User: The target is a lipocalin-like domain-containing protein from Flavobacterium.

Target sequence: MKKLGILLMLILSMVSCSNDKDEKNTAVDYYGTWQLTVMNRNKNPAANSISVLEWQEAYILTPNGTFSKIRVKDGKTTKESGTFVMNKTLEQTQFELTYATQNEIIGSCNSNLKENLYIIHSVGKLFSTWGNCDGPLLTYERMIY

Starting minibinder: SALERIEAARARLRARRRASIEDFERRFRELDAAGARETPEGRRERHDLFLEYRNMLGLFAFNFPVLDHLEEQAREAIRAAQ

This is the structural model for those sequences.
Amino acid sequence: MKKLGILLMLILSMVSCSNDKDEKNTAVDYYGTWQLTVMNRNKNPAANSISVLEWQEAYILTPNGTFSKIRVKDGKTTKESGTFVMNKTLEQTQFELTYATQNEIIGSCNSNLKENLYIIHSVGKLFSTWGNCDGPLLTYERMIY
Amino acid sequence: SALERIEAARARLRARRRASIEDFERRFRELDAAGARETPEGRRERHDLFLEYRNMLGLFAFNFPVLDHLEEQAREAIRAAQ
């Protein structure tokens, strides 16, 4: 199995300490660091290309309604920040991020400083909506340090 | 304190990176001992393992900047409270 996704899951488990004893993150708390683990630009898996992360990336979501986004691509580190609002439904928690300034790492097809992310509660992973409009399909997992 | 927890996280990351490197080195040795360099299939498997290794190093390398950023945030919060 030539699975960079599985590799990334293994690396994340090796980086994310699974010490649940000291973490009291209940079912209503999705704050913290979410690291990019899956990137898929290939809409047809039968194309037989290995999915490879073209950059490294994380969102840091804080309870005061602010976020930071950090991307490392080709040795260049870019940090951006802004605010977000949450909307919870039975199946999903949705985030609308508003960046403080226009920048090169906003993951959306619009030029409006906004980016939309969501968590499917049953899966527990964070997804970008950028793939809905020709961006890559991006999946993030929560880091526990 | 937040700063102490960040330093502990760095120490854990260093230890995990070391262990991961040792695991990959073992996997390369096992693959080579099985003759992987001698067949096209083995060479592809070896190349895939190398890509996994390089990606692992990149993910570890990325986590230290993330902790540096969290430390910056913690220090700013401490300063603002003074």

All structures and binding effects discussed here are predictions, and none is measured.

What does the binder swap L67E do?

Expert: The mutant ranks far lower than the start, which remains the incumbent, or best design so far. L67, in the binder's second helix, rests against target Y145, whereas the glutamate mutant has no reliable placement on the target. A negative charge is probably a poor substitute for a hydrophobic side chain beside that aromatic ring.

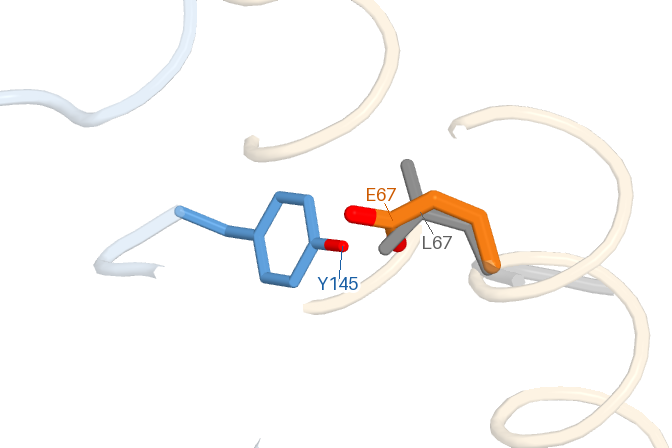
L67E laid onto the earlier design's pose, with the old side chain gray, the new one orange and target Y145 blue. Throughout, dashed lines are the polar contacts of just the one model drawn; the discussion ignores those that don't recur across predictions.

User: How does H69F fare?

Expert: It scores about level with the incumbent and is not kept. H69, in the second helix, lies against target strand residues I60, S68 and I70 and hydrogen-bonds to S68. Phenylalanine loses that bond but keeps the packing and reaches target K79, while contacts with target L12, M14 and V15 appear elsewhere. The extra packing may offset the lost bond.

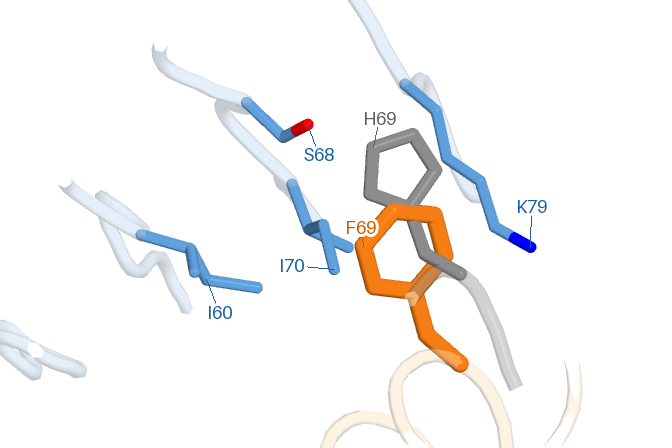
H69F with target I60, S68, I70 and K79.

User: What about reversing a charge with D48R?

Expert: Computed binding is essentially unchanged, so D48 stays. This second-helix aspartate only grazes target loop residue I50. Arginine settles against it, and binder N55 gains a hydrogen bond to the backbone of target S51, but these additions bring no clear benefit.

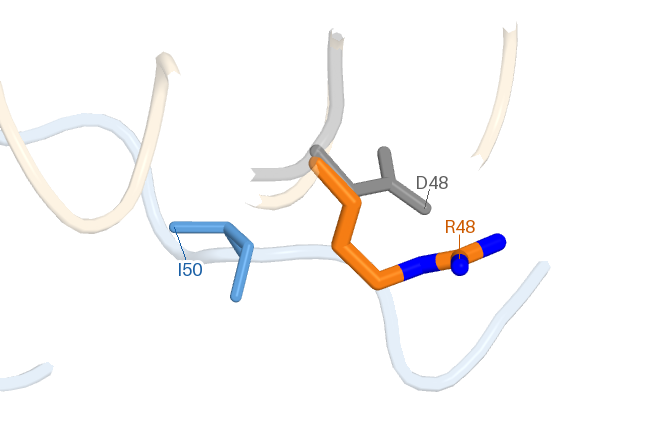
D48R beside target I50, with the old binder laid onto the new pose.

User: And N55I, further along that helix?

Expert: This mutant is predicted to bind worse than the incumbent. N55 has no consistent target partner at this stage, and isoleucine merely brushes target S51, so the contacts explain little. Possibly the swap costs a polar side chain able to hydrogen-bond with the loop's backbone.

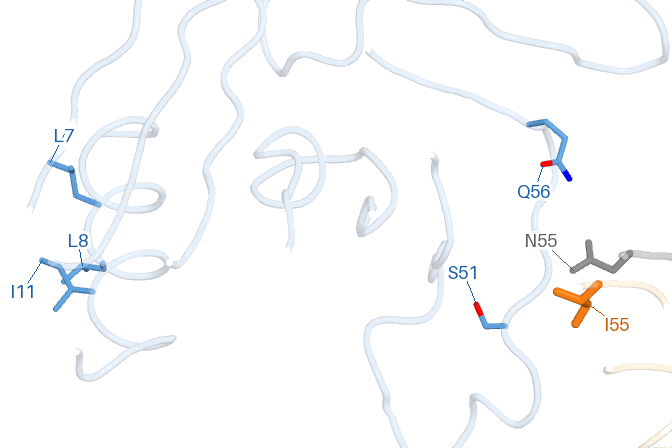
N55I with target L7, L8, I11, S51 and Q56.

User: What happens with F62M?

Expert: Computed binding goes up, and the mutant becomes the incumbent. From the second helix, F62 covers target strand residues Q35, Q56, E57, A58, I70 and V72. Methionine keeps all but A58, while binder V66 gains contact with target T33 and I60, and binder R5 with target L12. A flexible hydrophobic chain may fit this partly polar patch more easily than a rigid ring, letting neighbours settle in.

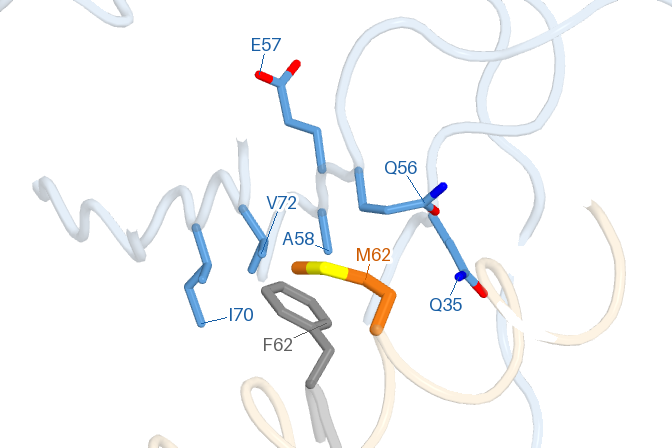
F62M with target Q35, Q56, E57, A58, I70 and V72.

User: With M62 in place, how does H69I compare?

Expert: It scores below the incumbent. Isoleucine still touches target I60, S68 and I70, but the hydrogen bond to S68 goes, as does the salt bridge from binder E72 to target K79. Binder N63 and I6 also lose contacts, although V66 gains some. Since phenylalanine is tolerated without the S68 bond, losing the flat ring is the likelier problem.

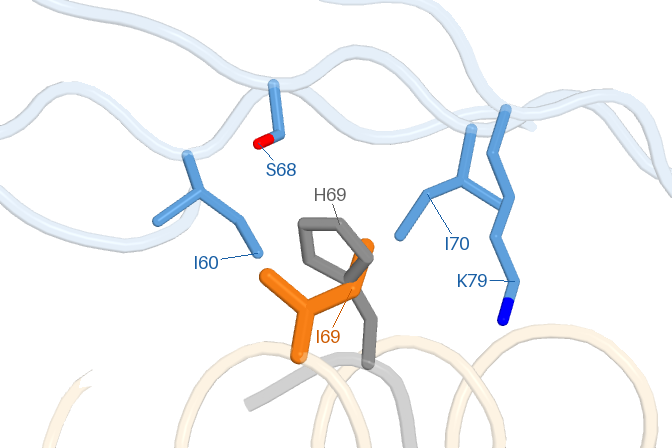
H69I with target I60, S68, I70 and K79.

User: Where does Q73N rank?

Expert: About even with the incumbent, which stays. Q73, in the second helix, now only skims target I11 and S68, and the shorter asparagine makes no lasting contact. Contacts from other binder residues to target I11, L12 and V15 also disappear, suggesting that they contribute little.

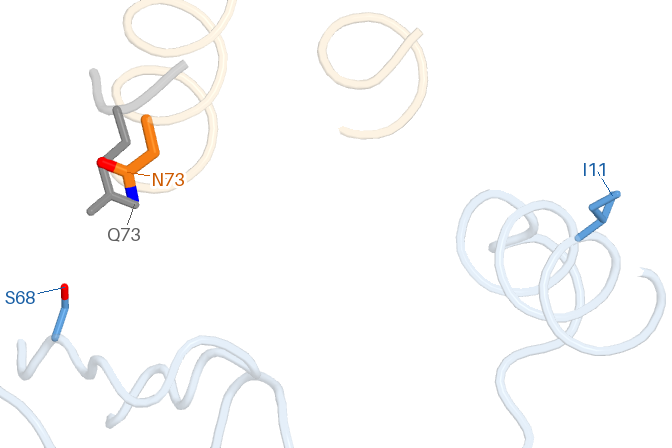
Q73N with target I11 and S68.

User: What about A80I, near the binder's C-terminus?

Expert: It is expected to be a weaker binder, so A80 stays. Alanine sits against target L4, while isoleucine finds no stable partner. The branched side chain may be too bulky for that close approach.

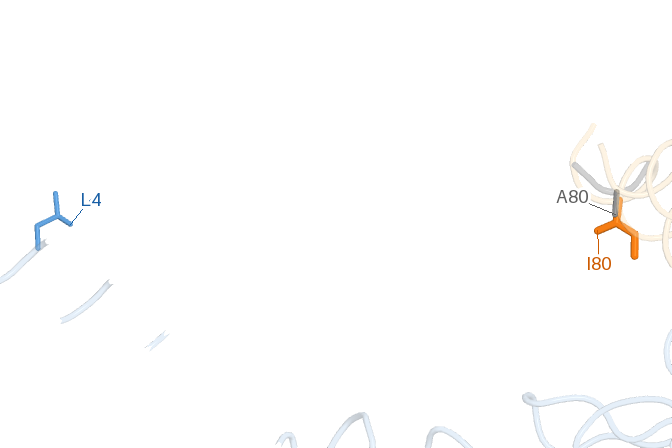
A80I with target L4.

User: How does V66F do?

Expert: Computed binding goes down sharply. V66, a helical turn from M62, nestles against target T33 and I60, but with phenylalanine no dependable binding arrangement emerges. The space between helix and strands probably cannot hold so large a ring.

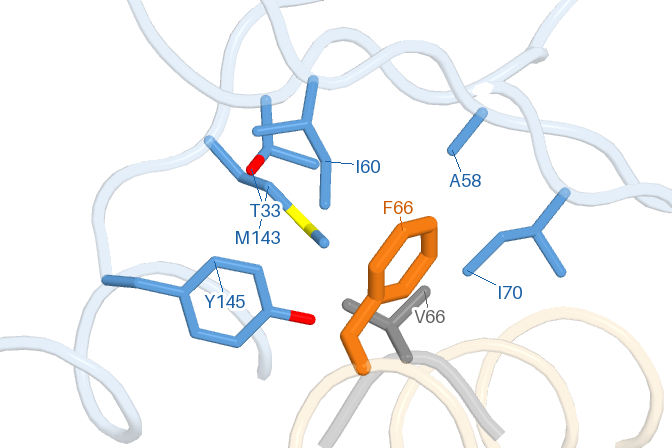
V66F with target T33, A58, I60, I70, M143 and Y145.

User: And L67Y next door?

Expert: The mutant scores far below the incumbent. Leucine's contact with target Y145 gives way to an uncertain placement of the whole binder. Aromatic rings can stack, but this result and L67E together suggest that the site prefers a moderately sized, nonpolar side chain.

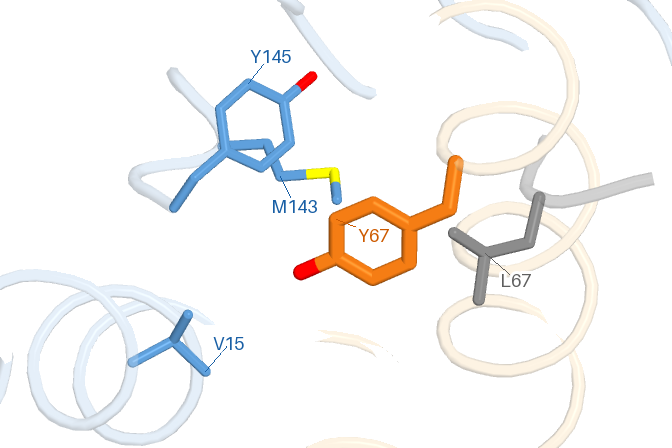
L67Y with target V15, M143 and Y145.

User: What does M62Q do?

Expert: It is predicted to bind much worse. Methionine spans target Q35, Q56, E57, I70 and V72, whereas the glutamine mutant cannot be positioned with confidence. The side chains are similar in length, so polarity is the likely cause: an amide is costly to bury against isoleucine and valine.

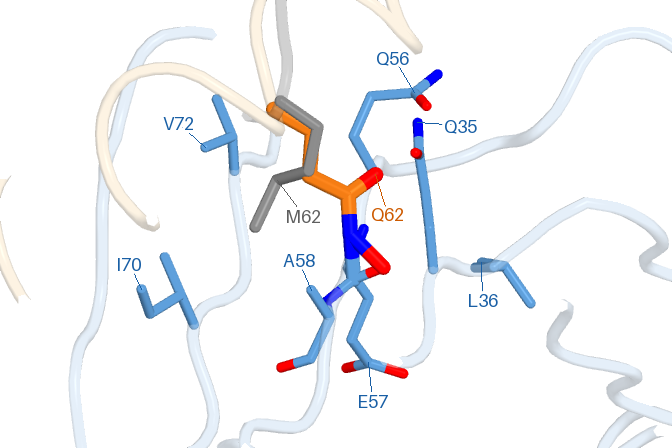
M62Q with target Q35, L36, Q56, E57, A58, I70 and V72.

User: How about L70K?

Expert: That swap ranks far lower than the incumbent. Binder L70, in the second helix, leans on target I60. Lysine only brushes target T33 and Y145, and the binder shifts, gaining contacts with target S51 and M143 but losing its first helix's contacts with target L12 and V15. The hydrophobic surface at I60 probably accommodates a charge poorly.

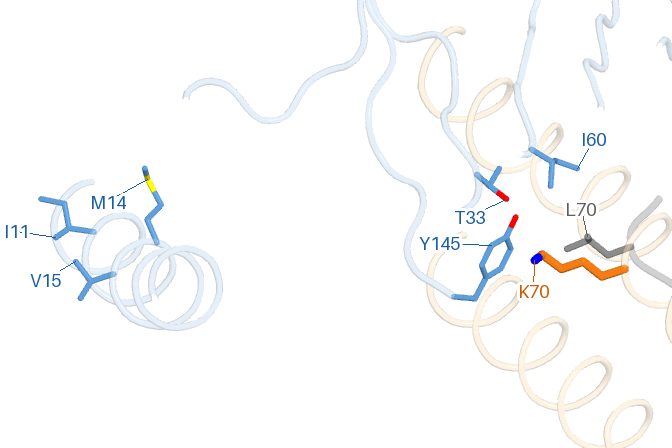
L70K with target I11, M14, V15, T33, I60 and Y145.

User: What is predicted for H69N?

Expert: A much weaker binder is expected. Histidine's packing on target I60, S68 and I70 is replaced by no well-defined binding position. Asparagine can form hydrogen bonds but offers less surface. Together with the phenylalanine and isoleucine mutants, this suggests that a broad ring matters more here than polarity.

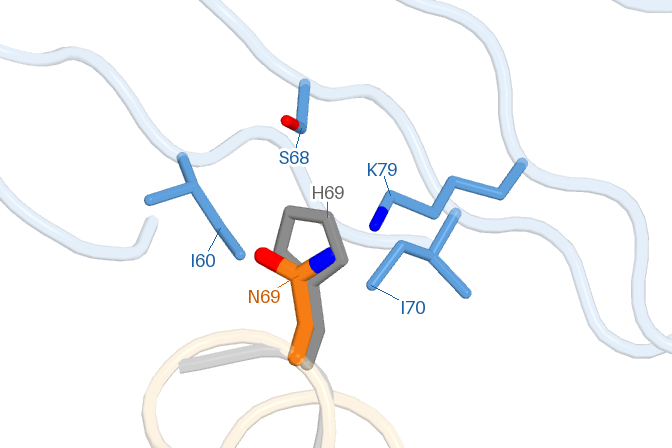
H69N with target I60, S68, I70 and K79.

User: And M62Y?

Expert: Computed binding goes down steeply, and M62 stays. Where methionine fits the target patch around Q56, I70 and V72, tyrosine leaves the binder's placement unresolved. The starting phenylalanine does sit there, so the added hydroxyl may crowd the site or be buried without a partner.

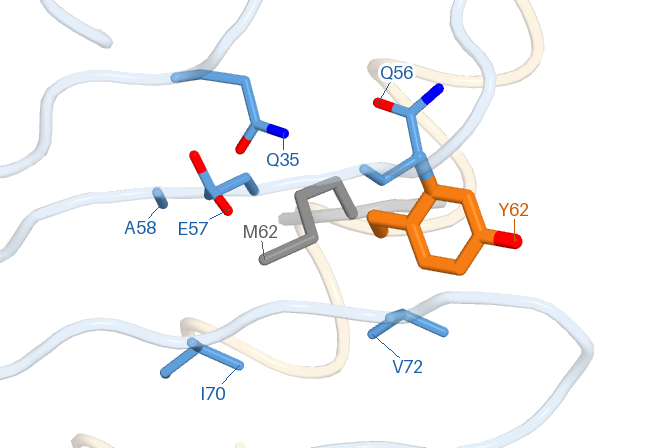
M62Y with target Q35, Q56, E57, A58, I70 and V72.

User: How does L59I compare?

Expert: It scores above the incumbent and replaces it. L59, in the second helix, touches target T37 and has a backbone hydrogen bond with target Q35. Isoleucine keeps both and reaches target L53, while binder N55 gains a hydrogen bond to the backbone of target S51. Branching nearer the backbone seems to suit this loop.

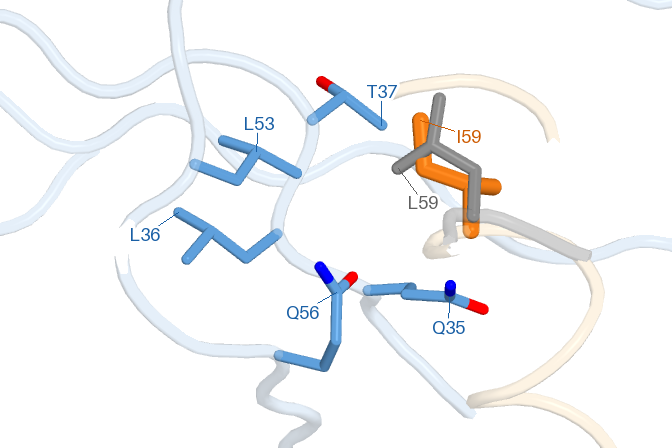
L59I with target Q35, L36, T37, L53 and Q56.

User: What about L13V, in the first helix?

Expert: This mutant ranks higher and becomes the incumbent. Both leucine and valine contact target Y145, but with valine, binder R12 also lies against it. The smaller side chain may leave room for its neighbour to approach the target's C-terminus.

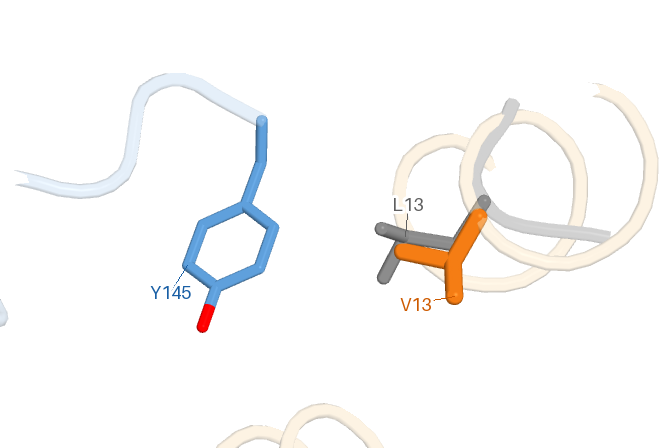
L13V with target Y145.

User: Which design is best overall?

Expert: The one carrying F62M, L59I and L13V, which is predicted to bind far better than the start and has a confidently modelled interface.

Its sequence: SALERIEAARARVRARRRASIEDFERRFRELDAAGARETPEGRRERHDLFLEYRNMLGIFAMNFPVLDHLEEQAREAIRAAQ

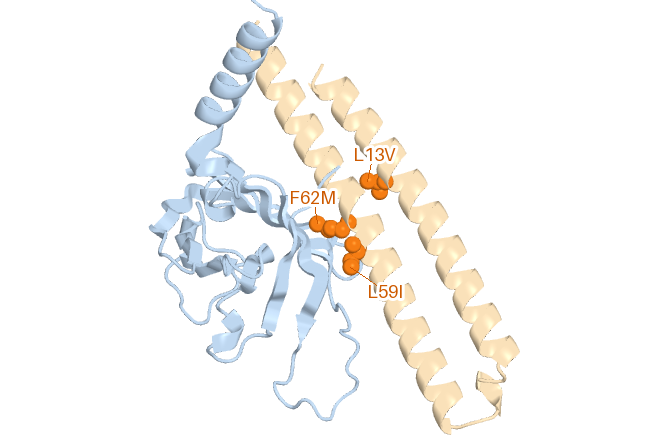
The whole final complex, with the target pale blue, the binder pale orange and side chains that differ from the start as orange spheres.

User: What does this target want from a binder?

Expert: The predictions favor a helix laying closely fitted, mostly hydrophobic side chains across the target's strands. On the binder, that means flexible M62 against target I70 and V72, branched I59 against target T37 and L53, compact V66 by target T33, and L70 on target I60. Binder position 69 does best with a ring, either histidine or phenylalanine.

Target Y145 offers another anchor, surrounded by binder A9, R12, V13, N63 and L67, with valine preferred to leucine at 13. Polar contacts flank the core: binder N55 bonds to the target's loop backbone, and binder E72 pairs with target K79. Binder positions 48 and 73 tolerate the swaps tried.

The predictions disfavor glutamate or tyrosine at binder position 67, lysine at 70, glutamine or tyrosine at 62, isoleucine at 55, added bulk at 66 or 80, and loss of the ring at 69.